# Changing a minibinder against dihydroneopterin aldolase

An arginine stood out on one strand of the target, offering both a positive charge for pairing and a long side chain for packing. The target was dihydroneopterin aldolase from Acidocella sp., and the binder was a 71-residue minibinder. All structures and effects on binding came from computation, not experiment.

Target sequence: MLKYEASLVLRGLVVSASIGVHDFERENRQRLLIDVELTLANPLRPQRDDISEVLDYRFLHTEIQKLLSAGHYELQETLTHDIARFCLSRPEVTRVSIHTRKPDIYPDVESIGYNLTVEK

Starting binder: GRAEYLRKAQEIARRWADLLAEQNGVDPSTLRVEFVAEAEEGGVPFRRYEARNESGKAVFAIAVLVEDILR

This is the structural model for those sequences.
Amino acid sequence: MLKYEASLVLRGLVVSASIGVHDFERENRQRLLIDVELTLANPLRPQRDDISEVLDYRFLHTEIQKLLSAGHYELQETLTHDIARFCLSRPEVTRVSIHTRKPDIYPDVESIGYNLTVEK
Amino acid sequence: GRAEYLRKAQEIARRWADLLAEQNGVDPSTLRVEFVAEAEEGGVPFRRYEARNESGKAVFAIAVLVEDILR
Repeated sequence: MLKYEASLVLRGLVVSASIGVHDFERENRQRLLIDVELTLANPLRPQRDDISEVLDYRFLHTEIQKLLSAGHYELQETLTHDIARFCLSRPEVTRVSIHTRKPDIYPDVESIGYNLTVEK
Repeated sequence: GRAEYLRKAQEIARRWADLLAEQNGVDPSTLRVEFVAEAEEGGVPFRRYEARNESGKAVFAIAVLVEDILR
């Protein structure tokens, strides 16, 4: 008997974020990179080759931008947890894994960030 | 104008460098902030700068977002 796992992956979303605990960070935005992996409740081959058979990933982009436009985040952790919350509100999703990271700090480091996995 | 734009971009880059220096125990007065390139990634345009120490080594990477310069 075959066992299946399937996920939708958003990788390398670049945003301009109002984030950080310092006053200058409230006045100036930062590049932030976001990866999201959504583990699907139904990992099986669609019965028809039709977009209505699968979770439409476009809500990820829309909702992330909405969160970032709503105000200032002190912590990457808070933003990351807010992203996880709306992902898990979807019945199609059983687990979410999120990596948010700042790519602009050290020239010899690709990025520094926070990784969160949450399962229903 | 462009001269004001570049002056403001340099000021923002300097303030990022000062913040990064303080967070990492580096004396900000030892750093020289140099423009590297204009870039755009994922539809987000920015100016790339580096903060270099007295030996000429880049110790911080800085992105100044165009939207902040224009604000």

In the starting model, that arginine, R31, met binder strand residues including E41, F46 and R48. The binder's first helix lay along the target from H22 to Q30, a binder loop ran beside target I105 to P107, and the second helix reached target S16 and R29.

## Step 1: E41F and F46Y

Due to E41F and F46Y, the predicted interaction was undermined. On the binder's first strand, F41 gave up the salt bridge to target R31 and lay against target V14 and L33. On the second, Y46 kept its contact with R31 and added a hydrogen bond, while binder V44 and A63 each lost a contact. The new interactions apparently did not repay these losses, and both changes were dropped.

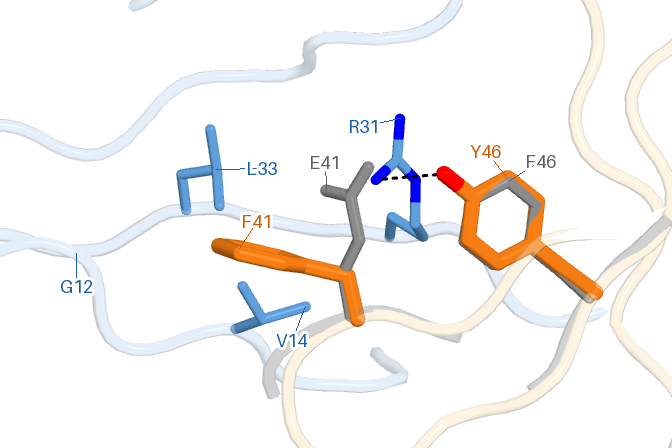
E41F and F46Y near target V14, R31 and L33, with old side chains gray, new ones orange and target residues blue. These views use one predicted model apiece and draw its polar contacts as dashes; the text goes by what most predictions agree on, which may be fewer bonds.

## Step 2: N24H

The N24H variant was predicted to be a stronger binder than the working design. Like the asparagine, this first-helix histidine touched and hydrogen-bonded to target Y106, although binder A63 lost contact with target R31. A ring may have fitted the tyrosine better than an amide did. N24H was carried forward.

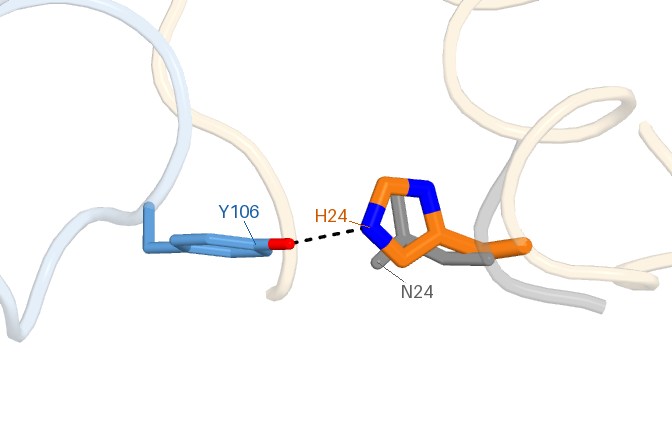
N24H beside target Y106.

## Step 3: I12M and R15K

Versus the working design, I12M with R15K bound about equally well in the prediction. In the binder's first helix, residue 12 only grazed target F24 and N28 either way, and K15 rested on F24 as the arginine had. Lysine's long carbon chain probably offered a similar surface. Neither change was kept.

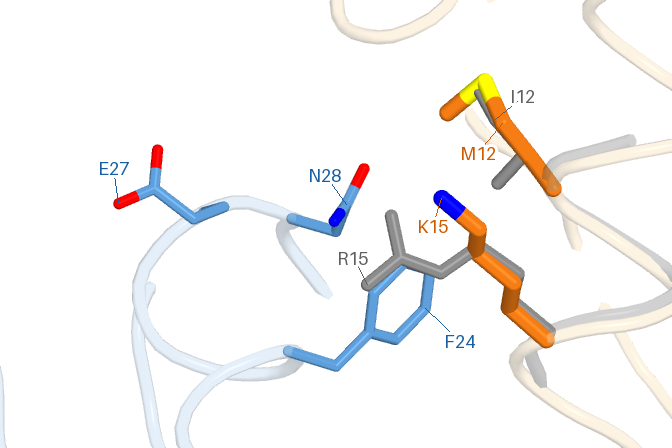
R15K and I12M near target F24, E27 and N28.

## Step 4: I62P and D68E

Taken together, I62P and D68E seemed to help predicted binding. In the binder's loop, I62 had made no steady contact, whereas P62 brushed target D104. In its second helix, E68 retained the contact with target N28 and the hydrogen bond to the backbone of target R29, and added packing against R29. Binder L20 also gained contact with target I105. Proline restricts the backbone and may have steadied the loop, but this step alone could not divide the credit. Both changes were kept.

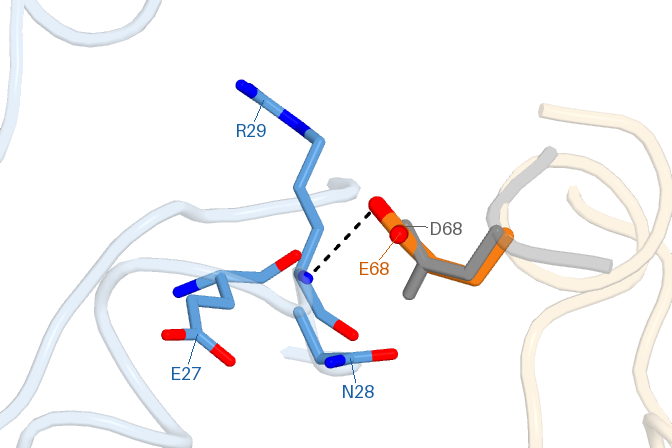
D68E beside target E27, N28 and R29.

## Step 5: R15M and W16K

With R15M and W16K introduced, predicted affinity fell sharply. On the binder's first helix, R15 had touched target F24 and paired with E27, while W16 had covered target F24, E25, N28 and Q30. The variant could not be placed reliably, leaving its contacts unknown. Removing a salt bridge and a broad ring together may have unseated the helix. The pair was discarded.

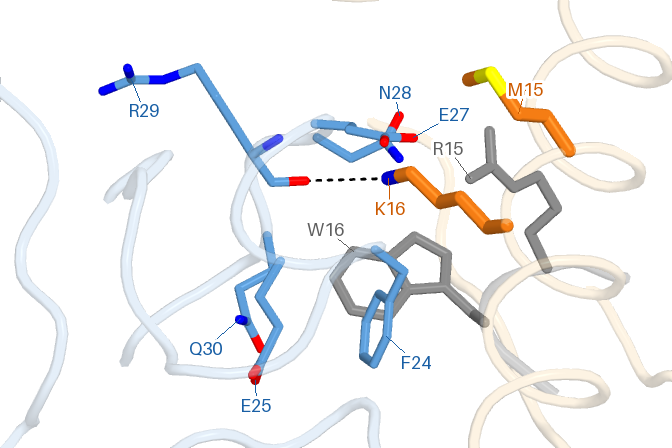
W16K and R15M with target F24, E25, E27, N28 and Q30.

## Step 6: Q23M and H24R

Due to Q23M and H24R, the modelled interaction weakened. In the binder's first helix, M23 still lay against target H22, and R24 preserved both the packing and the hydrogen bond with target Y106. The contacts did not explain the decline. The working design retained Q23 and H24.

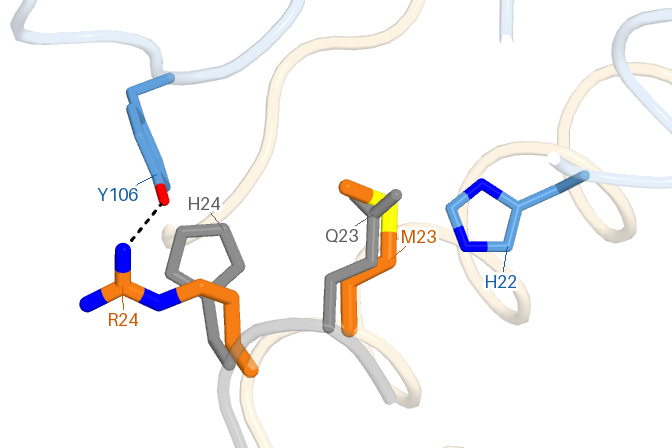
H24R and Q23M near target H22 and Y106.

## Step 7: F60W and P62Y

The variant with F60W and P62Y was computed to be a far weaker binder than the working design. In the binder's loop, W60 still met target Y106 and Y62 still only skimmed target D104, but binder L20 lost target I105. Extra bulk or the loss of proline's rigidity could have disturbed the fit. Neither change was adopted.

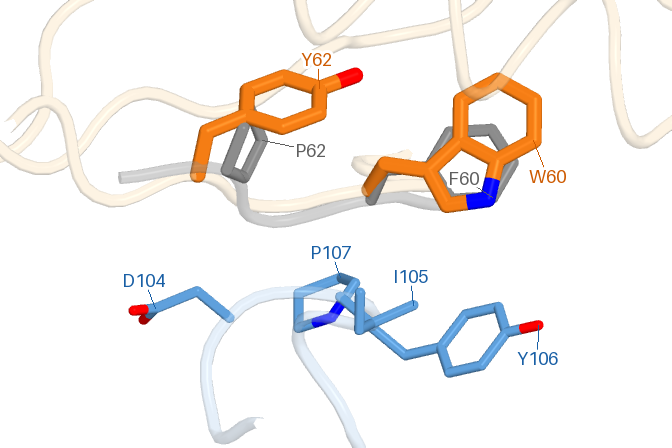
F60W and P62Y beside target D104 to P107.

## Step 8: E68D

Versus the working design, E68D was expected to bind about equally well. Restoring the shorter aspartate removed the packing against target R29 but preserved the hydrogen bond to its backbone and the contact with target N28. This reversal suggested that I62P had supplied most of the gain in step 4. Binder E68 stayed.

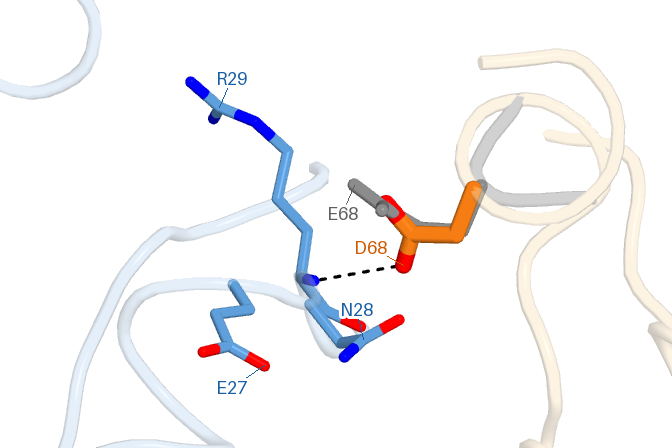
E68D beside target E27, N28 and R29.

## Step 9: E41I

The E41I change seemed to hurt predicted binding badly. The binder's salt bridge to target R31 disappeared, and isoleucine made only glancing contact with target V14 and R31. As a lone change, it pointed to the charge pair as an important anchor, consistent with step 1. The glutamate was retained.

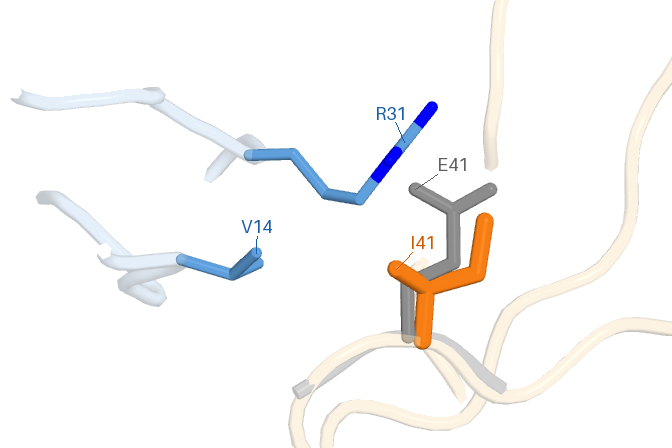
E41I near target V14 and R31.

## Step 10: A63H

With A63H introduced, computed affinity dropped steeply. This residue on the binder's third strand sat against target D104 before and after, so the contacts gave no explanation. There may have been room for a methyl group but not a ring. The alanine stayed.

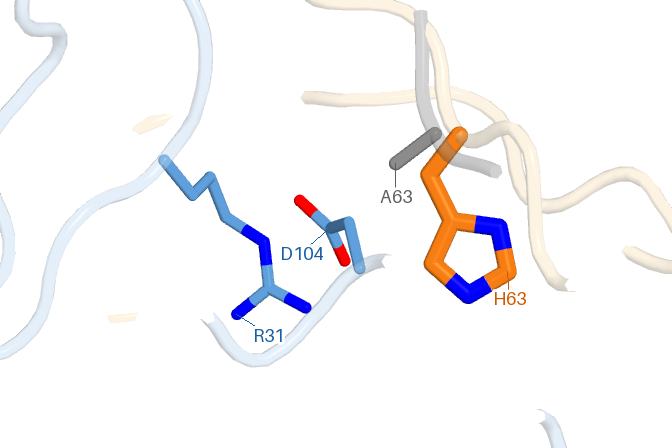
A63H near target R31 and D104.

## Step 11: L6R

After L6R, the predicted interaction was essentially undisturbed. Neither side chain at this first-helix position made lasting contact with the target, which probably explained why the added charge mattered so little. The change was not kept.

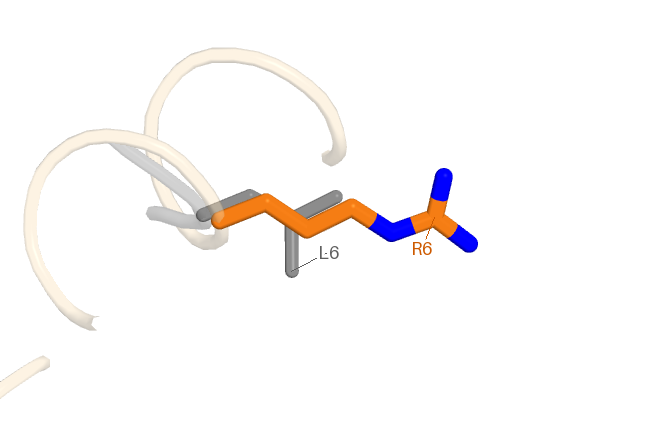
L6R, with no target residue close enough to be drawn.

## Step 12: A37E and V44L

The variant with A37E and V44L was modelled as a stronger binder than the working design. Residue 37, on the binder's first strand, had no steady target contact in either form. On the second strand, L44 kept the contact with target V14 and extended to target S16. Leucine's longer reach was a plausible cause, though neither change was tested alone. Both were carried forward.

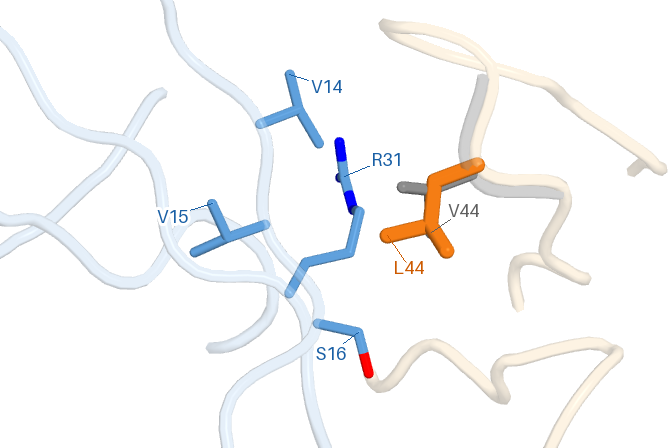
V44L near target V14, V15, S16 and R31.

## Step 13: E41D and R48L

Versus the working design, E41D with R48L was predicted to bind far worse. Binder E41 had touched target V14 and paired with target R31, while binder R48 had held a like charge near R31. No dependable binding arrangement emerged for the variant. Aspartate may have been too short for the salt bridge, or R48 may have been useful despite its charge. Both changes were dropped.

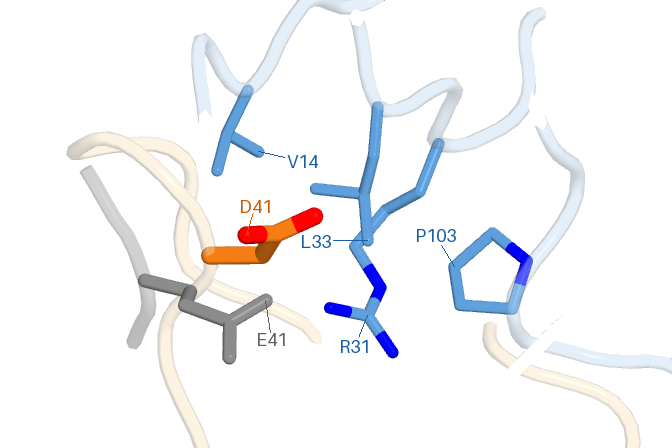
E41D, laid onto the earlier design's pose, near target V14, R31, L33 and P103.

## Step 14: A61S

The A61S change seemed not to matter for predicted binding. In the binder's loop, serine preserved the backbone-to-backbone hydrogen bond with target I105 and the packing against target P107. A second small side chain presumably allowed the same close approach. The working design kept A61.

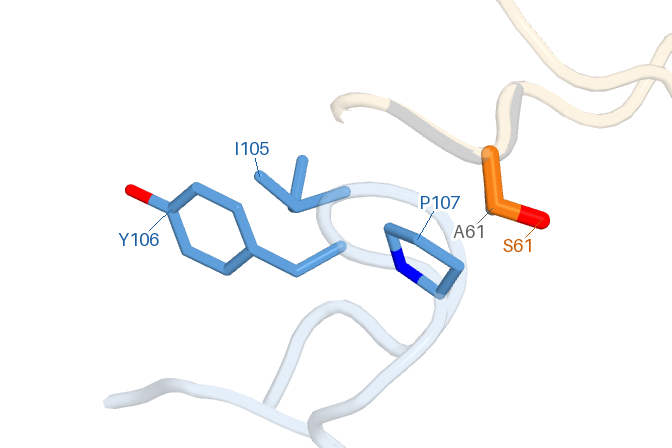
A61S beside target I105, Y106 and P107.

## Step 15: F46H and R48E

With F46H and R48E introduced, expected affinity fell a long way. On the binder's second strand, H46 still lay against target R31, E48 scarcely reached it, and binder L44 gained contact with target V15. Reversing the charge thus produced no new salt bridge. The more polar histidine may also have been a poorer surface for the arginine, but the two effects were not separated. Neither change was kept.

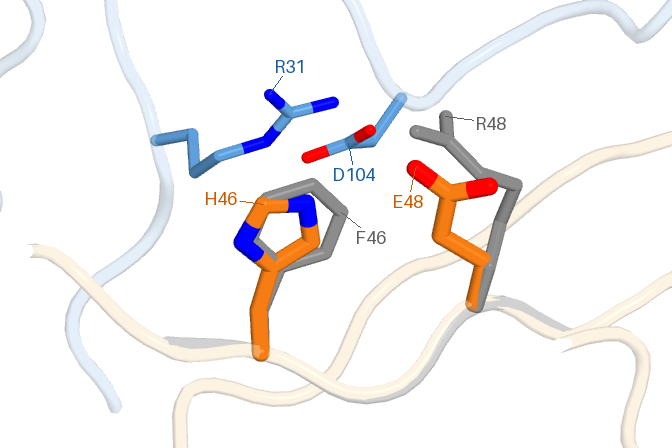
F46H and R48E near target R31 and D104.

## Step 16: W16R

Due to W16R, the computed interaction was weakened. The binder's tryptophan had spanned target F24, E25, N28 and Q30, whereas arginine reached only F24. Binder R15 also lost its salt bridge to target E27. A flexible, charged chain apparently could not replace the broad ring, so W16 stayed.

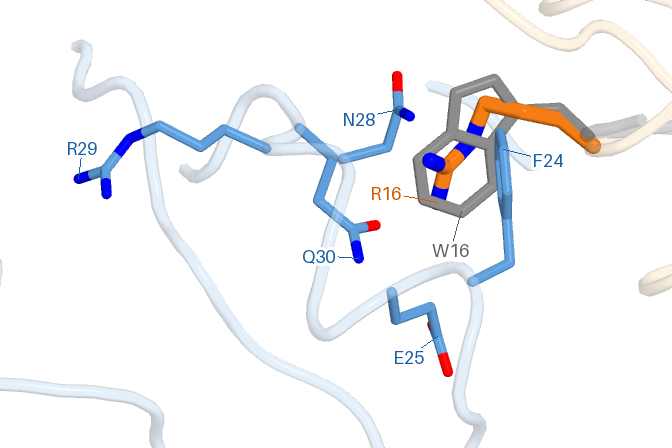
W16R with target F24, E25, N28 and Q30.

## Step 17: L20I and A61L

The variant with L20I and A61L was predicted to be a much weaker binder than the working design. In the binder's first helix, I20 lost hold of target I105. In its loop, L61 lost the backbone hydrogen bond to I105 and the contact with target P107, merely brushing target D104.

Binder V59 replaced A58 against P107, binder W16 lost target N28, and binder H24 lost its hydrogen bond to target Y106. Since serine had been tolerated at position 61, leucine's bulk may have displaced the loop, though L20I could have contributed. Both changes were discarded.

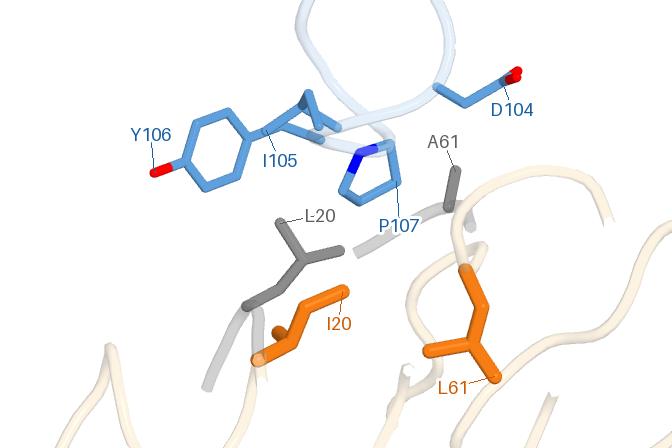
A61L and L20I beside target D104 to P107.

## Step 18: E67S and E68R

Versus the working design, E67S with E68R bound far worse in the model. On the binder's second helix, S67 lost the hydrogen bond to target S16 and the salt bridge to target R29. Binder R68 hydrogen-bonded to target N28 but no longer held R29, and binder R15 lost its pairing with target E27. Removing two acids and adding a positive charge probably suited the nearby target arginine poorly. Neither change was kept.

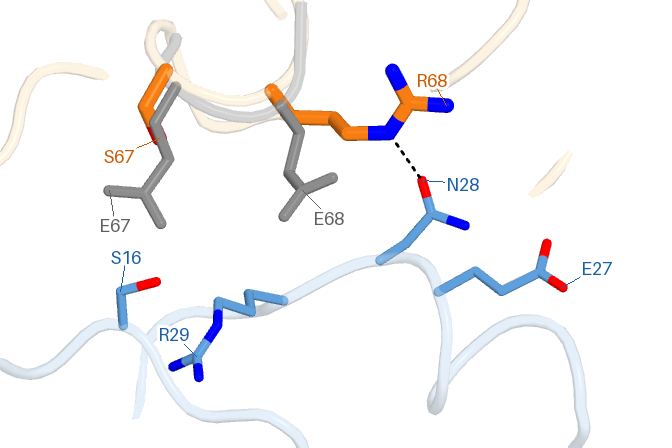
E68R and E67S near target S16, E27, N28 and R29.

## The final design

The best design was the one from step 12, carrying N24H, A37E, V44L, I62P and D68E. It was predicted to bind far better than the start, and its interface was modelled with confidence.

Final binder: GRAEYLRKAQEIARRWADLLAEQHGVDPSTLRVEFVEEAEEGGLPFRRYEARNESGKAVFAPAVLVEEILR

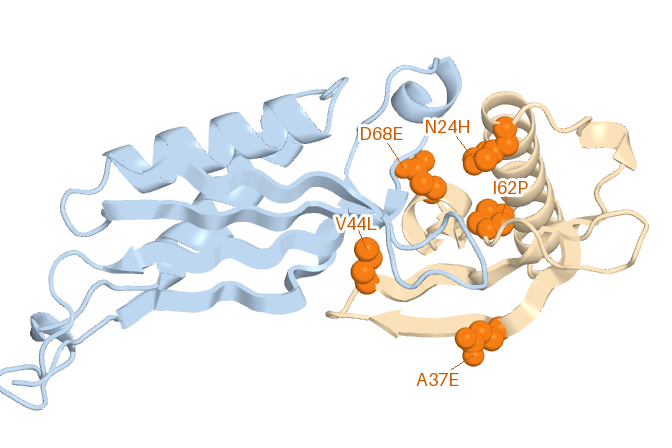
The final complex, with the target pale blue, the binder pale orange and side chains that differ from the start as orange spheres.

## What this target wanted from a binder

The predictions favored glutamates at binder positions 41 and 67, paired with target R31 and R29, with the clearest evidence at 41. Around R31, they favored keeping binder F46 and R48 together. In the first helix, they preferred a broad tryptophan at 16 and a histidine at 24 against target Y106. The best design also placed leucines at 20 and 44 against target I105 and V14, though neither was tested alone.

Beside target D104 to P107, the predictions favored small binder residues at 61 and 63, a backbone hydrogen bond to I105 and, by inference, proline at 62. Either acid served at binder position 68. They argued against replacing E41 with a hydrophobic residue, stripping the acids from the second helix, exchanging W16 for a basic side chain, or adding bulk beside the target's D104 to P107 loop.